Side-chain replacements in a minibinder against a crustacean elongation factor 2 kinase

The starting design is a 66-residue minibinder that lays its second and third helices against a largely helical patch of its target, eukaryotic elongation factor 2 kinase-like isoform X1 from Crustacea. All structures, and all judgments of whether binding rises, falls or holds, are computed rather than measured.

Target sequence, possibly a single domain: MTYAAEAGDRAAMIFLAKVYDTGLNLGTRVRSWTEAVRLYSKAVAALTEMDDDGHFDGTMDDPQYQLIARQAEMYRDGGFGLEINYVKAAELFSTAADDAMESMKGRIASKYYELAEEMSALAEEA

Starting binder sequence: MSEEEIFEELEKYLVKRAREEGVDSAYRILYRVRKKLKGNPVFRKHQLKILKAIIKVEEEKEAAAQ

In silico complex, binder last:
Amino acid sequence: MTYAAEAGDRAAMIFLAKVYDTGLNLGTRVRSWTEAVRLYSKAVAALTEMDDDGHFDGTMDDPQYQLIARQAEMYRDGGFGLEINYVKAAELFSTAADDAMESMKGRIASKYYELAEEMSALAEEA
Amino acid sequence: MSEEEIFEELEKYLVKRAREEGVDSAYRILYRVRKKLKGNPVFRKHQLKILKAIIKVEEEKEAAAQ
Repeated sequence: MTYAAEAGDRAAMIFLAKVYDTGLNLGTRVRSWTEAVRLYSKAVAALTEMDDDGHFDGTMDDPQYQLIARQAEMYRDGGFGLEINYVKAAELFSTAADDAMESMKGRIASKYYELAEEMSALAEEA
Repeated sequence: MSEEEIFEELEKYLVKRAREEGVDSAYRILYRVRKKLKGNPVFRKHQLKILKAIIKVEEEKEAAAQ
């Protein structure tokens, strides 16, 4: 799985990202949100470069807005080697909301826009 | 007409459209407007309110369908 993720396989990147995210099935690895956000980000970038065929049901289990929003949550909360970054969290929640809108997911988009506003407010307080 | 008044009228229009043409029709228009107004800070303030208004119509339709 690690070998395929480094070769750019989106499904393998998401699987490995979830390992670092959740801490399940680590093997000899150490839980690392730094690695999780790196891999989630690469998985998002890989699909963005694909043609429309990449939006088939095969990708509905891990929609783009979900992967983007998970990164935002990790920057919001911090931990496992990742520093809190409310500016980054706000940007990612807004991007996830934009993607959800493009996918006609208005309720999901509304939730992420609200979270983006909360992150921006926290960033100004800091 | 102020930009705030313009976006209040946009909200009314999209609510009406959601009721008459379907919620998806209203979302599609809002998305197109967002693409054109990406950098407009007044729109950014109002877009969540507009989105929530469309969602309220969606919830009303779902309740009526049950």

On binder helix 2, Tyr27 rests on target Gly106, Leu30 on Met101 and Tyr31 on Glu102, with which it also forms a hydrogen bond. Arg34 makes a salt bridge to target Asp98. On helix 3, Arg44 hydrogen-bonds to target Ser94, while Gln47, Leu48 and Leu51 gather around target Tyr113. Lys52 pairs with target Glu114, and Ile55, Glu58 and Glu62 meet target Arg107.

Each candidate is made from the incumbent, the best design so far. Replacements are always in the binder, and residues numbered 94 or higher belong to the target.

1. Leucine stands in place of Arg34 and methionine in place of Lys52, residues that form salt bridges with target Asp98 and Glu114, respectively. The binder bearing both is predicted to stick about as well as the incumbent, which is retained. Its placement is uncertain, so contacts cannot explain why giving up both charges is tolerated.

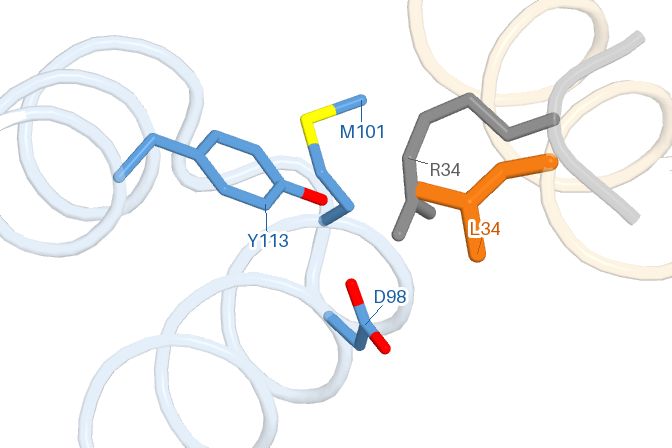
Leucine (orange) in place of Arg34 (gray), with target Asp98, Met101 and Tyr113 in blue. Throughout, dashed lines are the polar contacts of just the one model drawn; the text counts only contacts that most of the models share.

2. This candidate has phenylalanine in place of Leu48, which touches target Ser110, Tyr113 and Glu114. After the replacement, computed affinity is lower, and leucine stays. No reliable bound structure emerges, but a rigid ring may fit here less easily than a flexible chain.

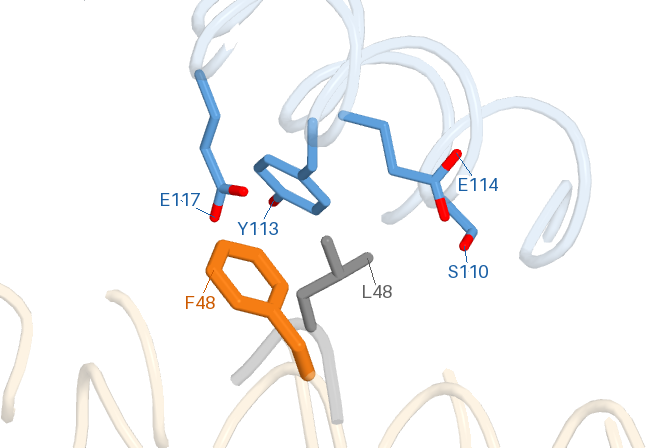
Phenylalanine in place of Leu48, beside target Ser110, Tyr113, Glu114 and Glu117.

3. Glutamate goes in place of Gln47, which lies on target Tyr113, and methionine in place of Leu51, which contacts Met101, Gly106, Ala109, Ser110 and Tyr113. The variant is expected to bind more weakly than the incumbent and is set aside. Its pose is unresolved, and either the new charge or the reshaped central side chain could be responsible.

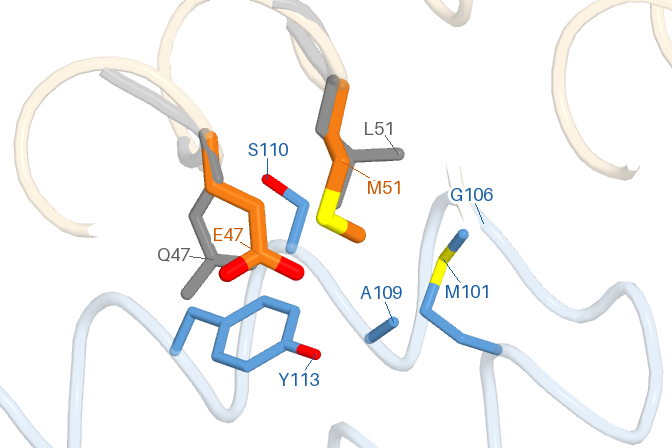
Glutamate in place of Gln47 and methionine in place of Leu51, overlaid on the earlier pose near target Met101, Ser110 and Tyr113.

4. Arginine is put in place of Glu58 and alanine in place of Glu62, both salt-bridge partners of target Arg107. Predicted affinity worsens, and the glutamates remain. Although the binder cannot be placed with confidence, the loss of negative charge beside Arg107 is a plausible cause.

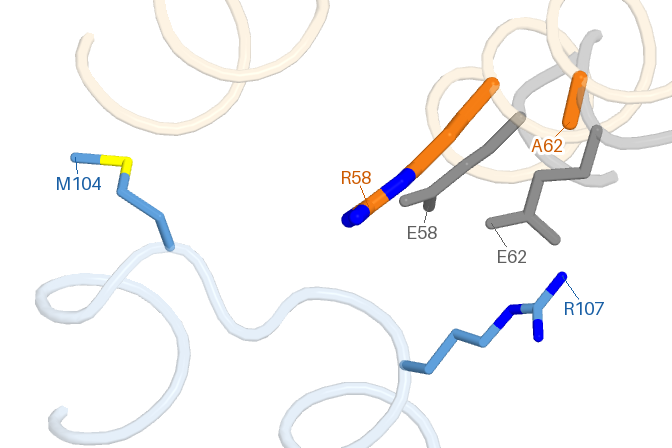
Arginine in place of Glu58 and alanine in place of Glu62, with target Met104 and Arg107.

5. The same partners of target Arg107 change again, with arginine in place of both Glu58 and Glu62. The model suggests that this leaves affinity lower than the incumbent's, so neither is kept. The geometry is uncertain, though the new arginines would be expected to repel Arg107.

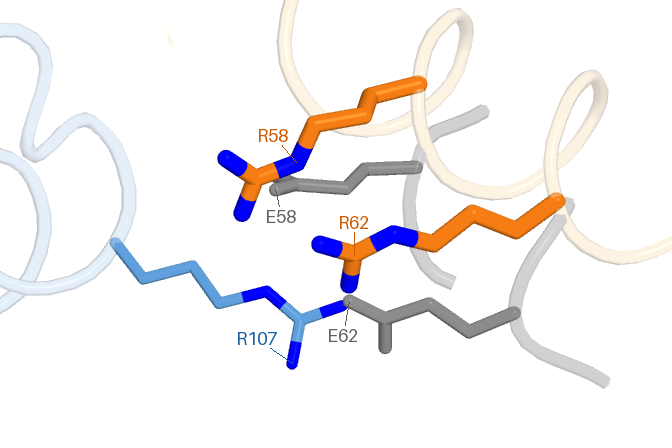
Arginines in place of Glu58 and Glu62, near target Arg107.

6. Tyrosine appears in place of Arg34, the partner of target Asp98, and tryptophan in place of Ile55, which sits against Gly106 and Arg107. This binder is predicted to stick less well than the incumbent and is dropped. No dependable pose is available, and either bulky ring might be hard to accommodate.

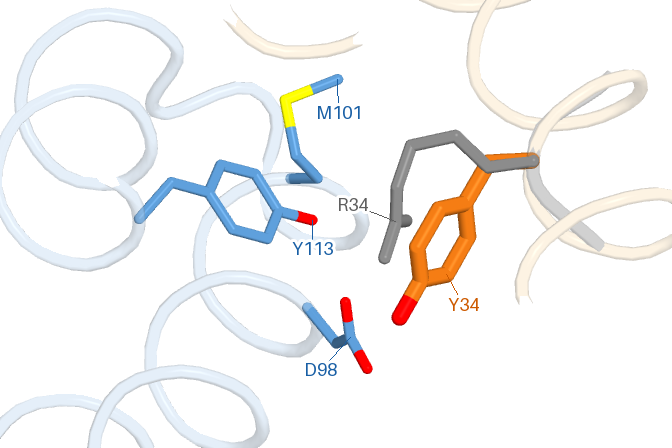
Tyrosine in place of Arg34, superimposed on the earlier pose with target Asp98, Met101 and Tyr113.

7. The sole replacement is phenylalanine in place of Gln47, which leans on target Tyr113. Afterward, computed affinity is much higher, and the candidate becomes the incumbent. Phe47 also rests on Tyr113, probably offering its ring a better nonpolar surface than the amide does. Binder Arg34 shifts its packing from Asp98 to Tyr113, while Asp98 gains contact with binder Tyr31 and a salt bridge from Lys38. Leu48 loses touch with target Ser110, and Leu51 with Gly106.

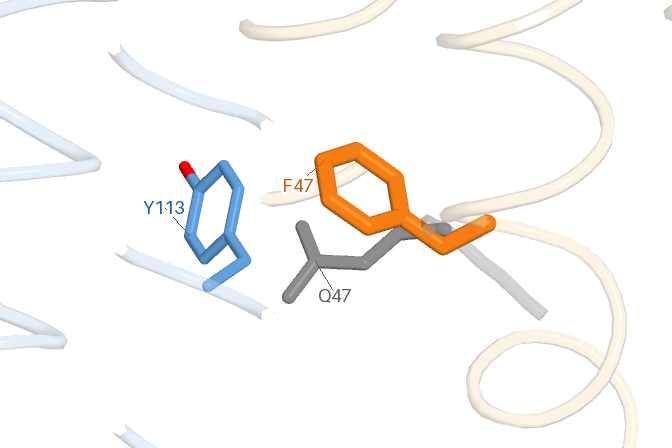
Phenylalanine in place of Gln47, beside target Tyr113.

8. Glutamate stands in place of Tyr13 in helix 1, and serine in place of Gly22 in a loop. Neither original residue touches the target consistently. The variant is expected to bind more strongly than the incumbent, and both replacements are carried forward. The new residues also lack lasting target contacts, so the interface does not explain the gain.

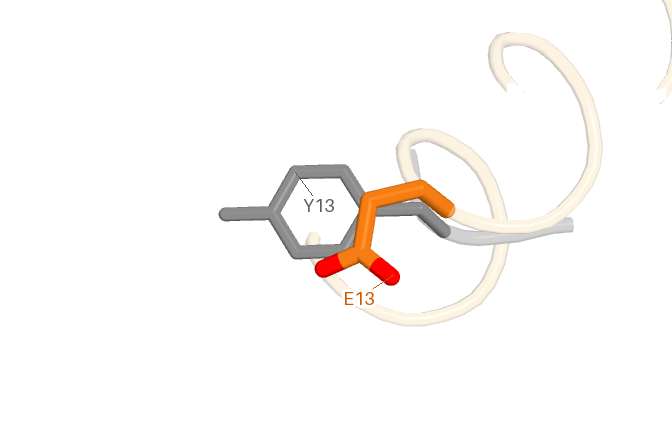
Glutamate in place of Tyr13, with no target residue near enough to show.

9. Lysine goes in place of Leu48, which lies on target Tyr113, and threonine in place of Ile55, which meets Gly106 and Arg107. Predicted affinity worsens sharply, and the incumbent stands. The pose is unresolved. Making two nonpolar contacts more polar may be costly, but their shares cannot be separated.

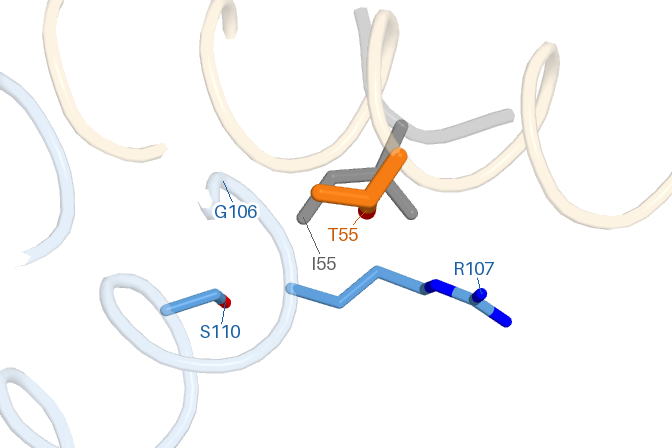
Threonine in place of Ile55, with target Gly106, Arg107 and Ser110.

10. This candidate has phenylalanine in place of Tyr27, which now touches target Met104 and Gly106. The model suggests that this leaves affinity lower, so tyrosine stays. Phe27 keeps Gly106 but trades Met104 for Met101, and binder Lys52 gains packing against Glu114. The hydroxyl may help to position the ring.

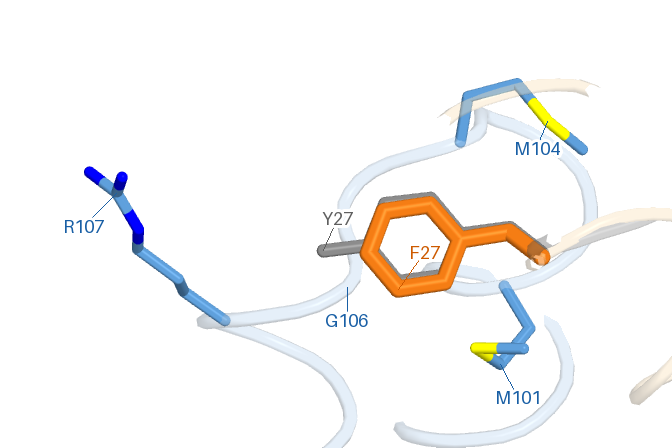
Phenylalanine in place of Tyr27, near target Met101, Met104 and Gly106.

11. Phenylalanine is put in place of Arg28, which contacts target Met104, and alanine in place of Leu51, which contacts Met101, Ser110 and Tyr113. The binder bearing them is predicted to stick far less well and is discarded. It has no trustworthy pose. Alanine could leave a hollow at the center of the interface, though the change at position 28 may contribute.

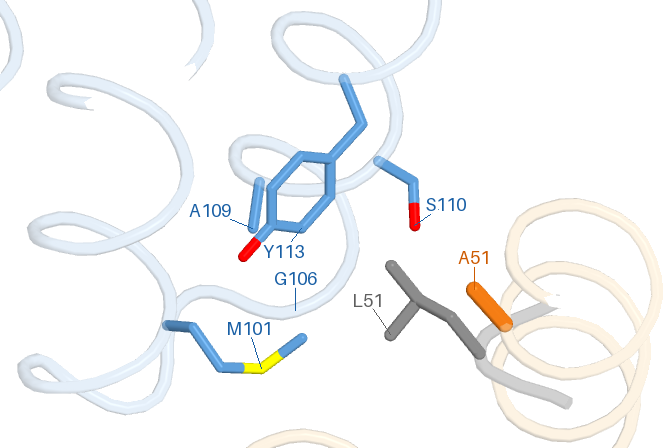
Alanine in place of Leu51, among target Met101, Ala109, Ser110 and Tyr113.

12. Asparagine appears in place of Asp24, which rests on target Met104, and methionine in place of Lys35, which has no persistent target contact. After these replacements, computed affinity is higher, and both are adopted. Asn24 stays on Met104, and Met35 reaches target Asp98 as binder Tyr31 leaves it. The added packing or the removal of a charge beside Met104 could account for the gain.

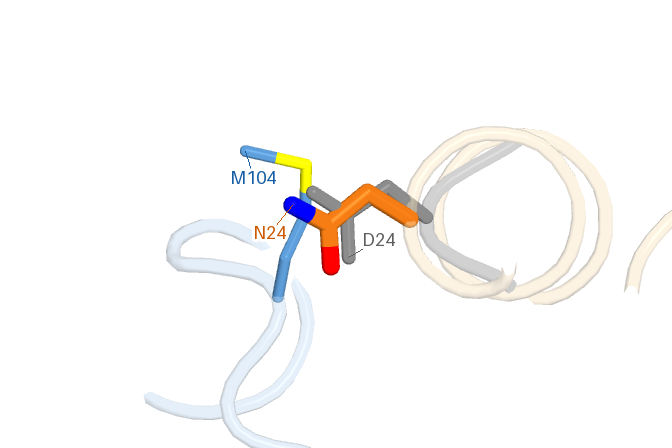
Asparagine in place of Asp24, next to target Met104.

13. Alanine stands in place of Glu58, a salt-bridge partner of target Arg107. The variant is expected to bind more weakly than the incumbent and is not kept. Ala58 only grazes Arg107, and binder Leu51 loses contact with Gly106. This single replacement suggests that the charge pair matters, in agreement with candidates 4 and 5.

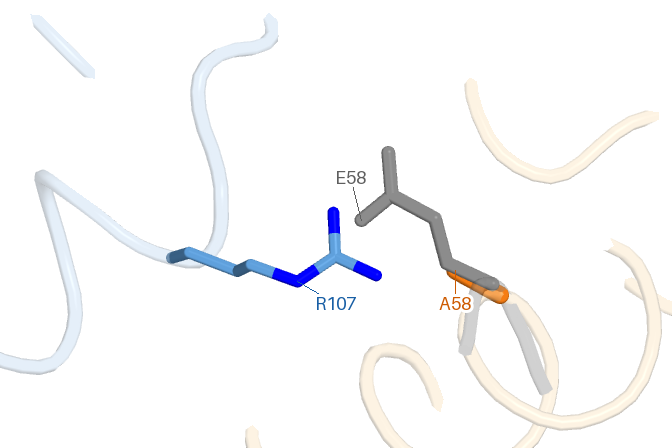
Alanine in place of Glu58, with target Arg107.

14. Leucine goes in place of Asn24, which touches target Met104, and phenylalanine in place of Arg34, which pairs with Asp98 and both lies against and hydrogen-bonds to Tyr113. Predicted affinity worsens, leaving the incumbent unchanged. Leu24 still meets Met104, but Phe34 merely rests on Asp98, which binder Met35 no longer reaches. These losses may outweigh new contacts from binder Arg28 and Tyr31 to Met104 and from Phe47 to Met101. Candidate 1, however, indicates that arginine is not indispensable here.

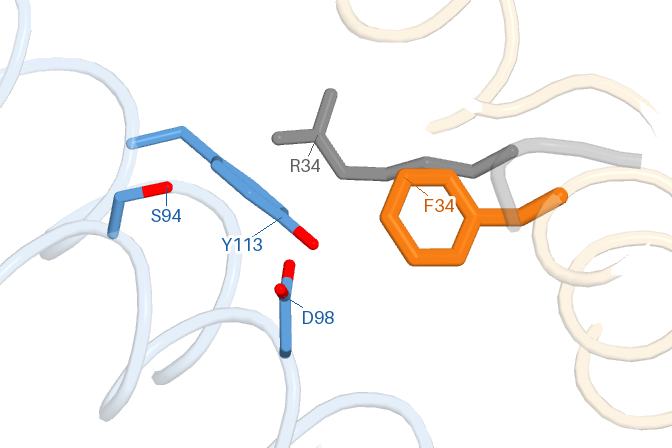
Phenylalanine in place of Arg34, near target Ser94, Asp98 and Tyr113.

15. Tryptophan is put in place of Tyr31, which lies over target Met101 and Glu102, and isoleucine in place of Leu48, a neighbor of Tyr113. The model suggests that the pair leaves affinity lower, and it is set aside. Both new residues keep those contacts, and Trp31 adds Asp98 as binder Met35 loses it. The larger ring may displace Met35, or the β-branched isoleucine may suit the helix less well.

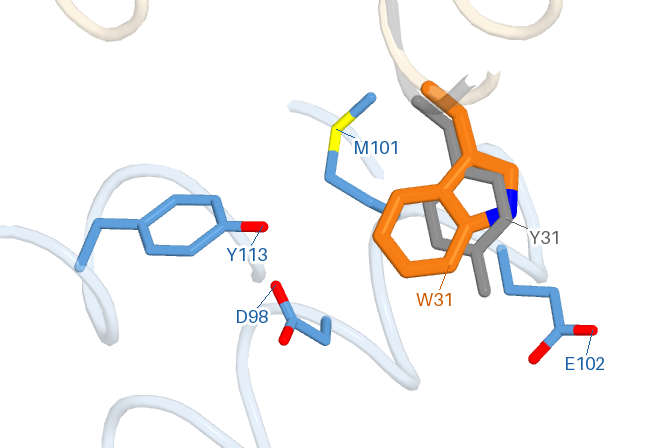
Tryptophan in place of Tyr31, with target Asp98, Met101 and Glu102.

16. Lysine appears in place of Arg19, a helix 1 residue without steady contact with the target, and arginine in place of Leu48, which rests on target Tyr113. This binder is predicted to stick about as well as the incumbent, which stays. Arg48 still lies on Tyr113 and forms a salt bridge with Glu117, while binder Lys52 loses its bridge to Glu114. One charge pair may simply offset the other.

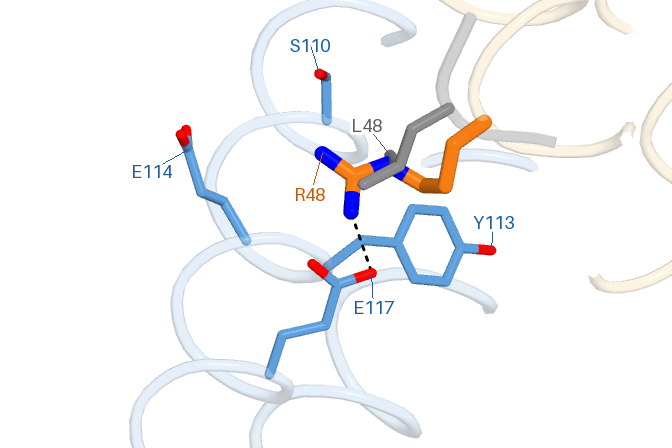
Arginine in place of Leu48, beside target Tyr113, Glu114 and Glu117.

17. This candidate has phenylalanine in place of Leu30, which touches target Met101, and methionine in place of Phe47, which touches Tyr113. After both replacements, computed affinity is higher, and it becomes the incumbent. Each position keeps its partner. Binder Tyr27 gains Met101, Leu48 gains Glu114 and Arg34 hydrogen-bonds to Ser94, while packing of Arg34 on Tyr113 and of Leu51 on Gly106 is lost. Redistributing nonpolar bulk may improve the fit, but neither replacement can be credited alone.

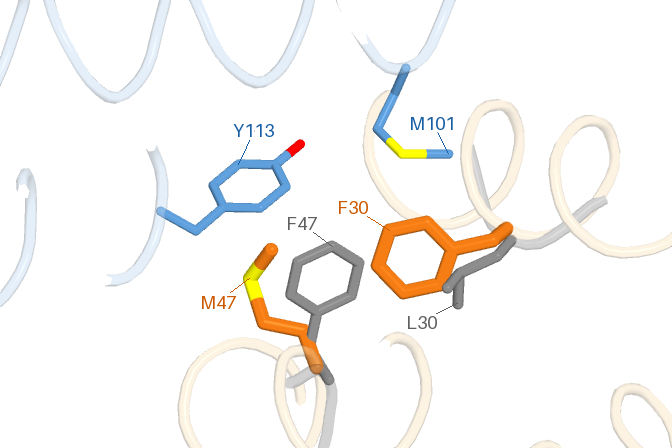
Phenylalanine in place of Leu30 and methionine in place of Phe47, with target Met101 and Tyr113.

18. Alanine stands in place of Phe30, which lies on target Met101, and lysine in place of Leu51, which meets Met101, Ala109, Ser110 and Tyr113. The variant is expected to bind far more weakly and is dropped. Its placement is uncertain, but the pair probably strips packing from Met101 while bringing a charge into a largely nonpolar site.

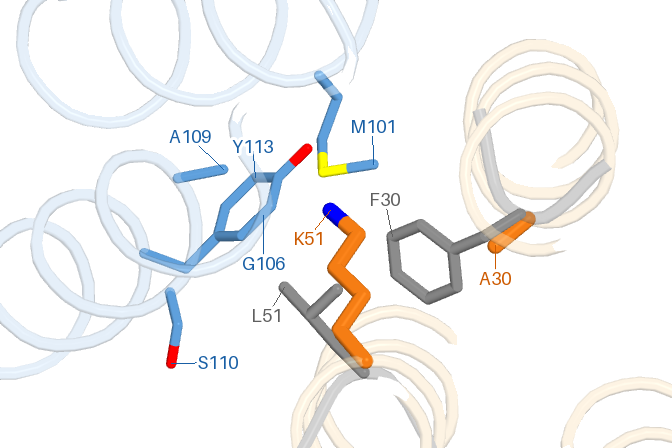
Alanine in place of Phe30 and lysine in place of Leu51, overlaid on the earlier pose near target Met101, Ala109 and Tyr113.

19. Histidine goes in place of Phe30, the neighbor of target Met101, and serine in place of Lys52, which pairs with Glu114. Predicted affinity worsens greatly, and the incumbent is retained. His30 still touches Met101, but Ser52 has no lasting target contact. Binder Met47, Leu48 and Leu51 lose Tyr113, Glu114 and Ala109, respectively, although Arg34 regains its packing on Tyr113. The more polar ring, the missing salt bridge or both may loosen the seating of helix 3.

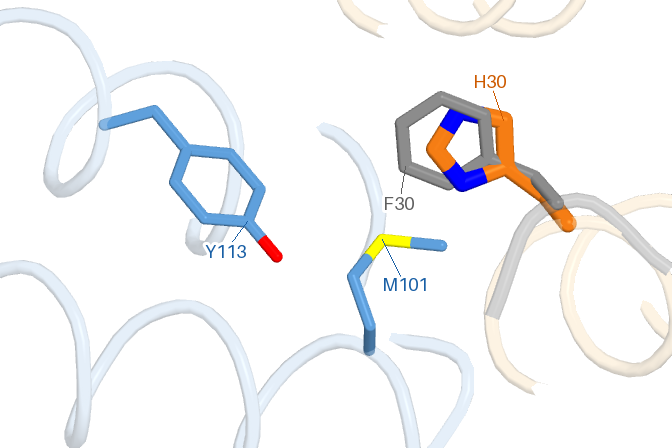
Histidine in place of Phe30, near target Met101 and Tyr113.

The best design overall is candidate 17, which has a confidently modelled interface and is predicted to bind far more strongly than the start. It differs from the start by Glu13, Ser22, Asn24, Phe30, Met35 and Met47.

Final binder sequence: MSEEEIFEELEKELVKRAREESVNSAYRIFYRVRMKLKGNPVFRKHMLKILKAIIKVEEEKEAAAQ

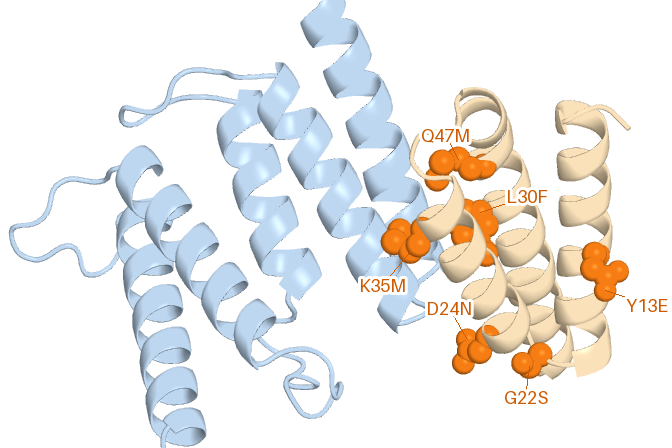
The final complex, with the target in pale blue, the binder in pale orange and side chains that differ from the start as orange spheres.

For this target, the predictions favor a nonpolar center, with binder Phe30 on target Met101, methionine or phenylalanine at position 47 on Tyr113, and Leu51 touching both target residues. Binder Leu48 and Ile55 extend this surface, and arginine also appears tolerable at position 48. Along helix 2, Asn24, Tyr27 and Tyr31 cover target Met101, Glu102, Met104 and Gly106, with tyrosine preferred to phenylalanine at position 27.

At the rim, the predictions favor complementary charges, most clearly binder Glu58, accompanied by Glu62, opposite target Arg107. Binder Arg34 and Lys38 pair with Asp98, against which Met35 also rests, and Lys52 pairs with Glu114, though the bridges from positions 34 and 52 seem replaceable. The changes to avoid are loss or reversal of the negative charge facing Arg107 and phenylalanine at position 48. On the evidence of paired replacements only, the predictions also disfavor small or polar residues at positions 30 and 51, aromatic rings at position 34, and threonine or tryptophan at position 55.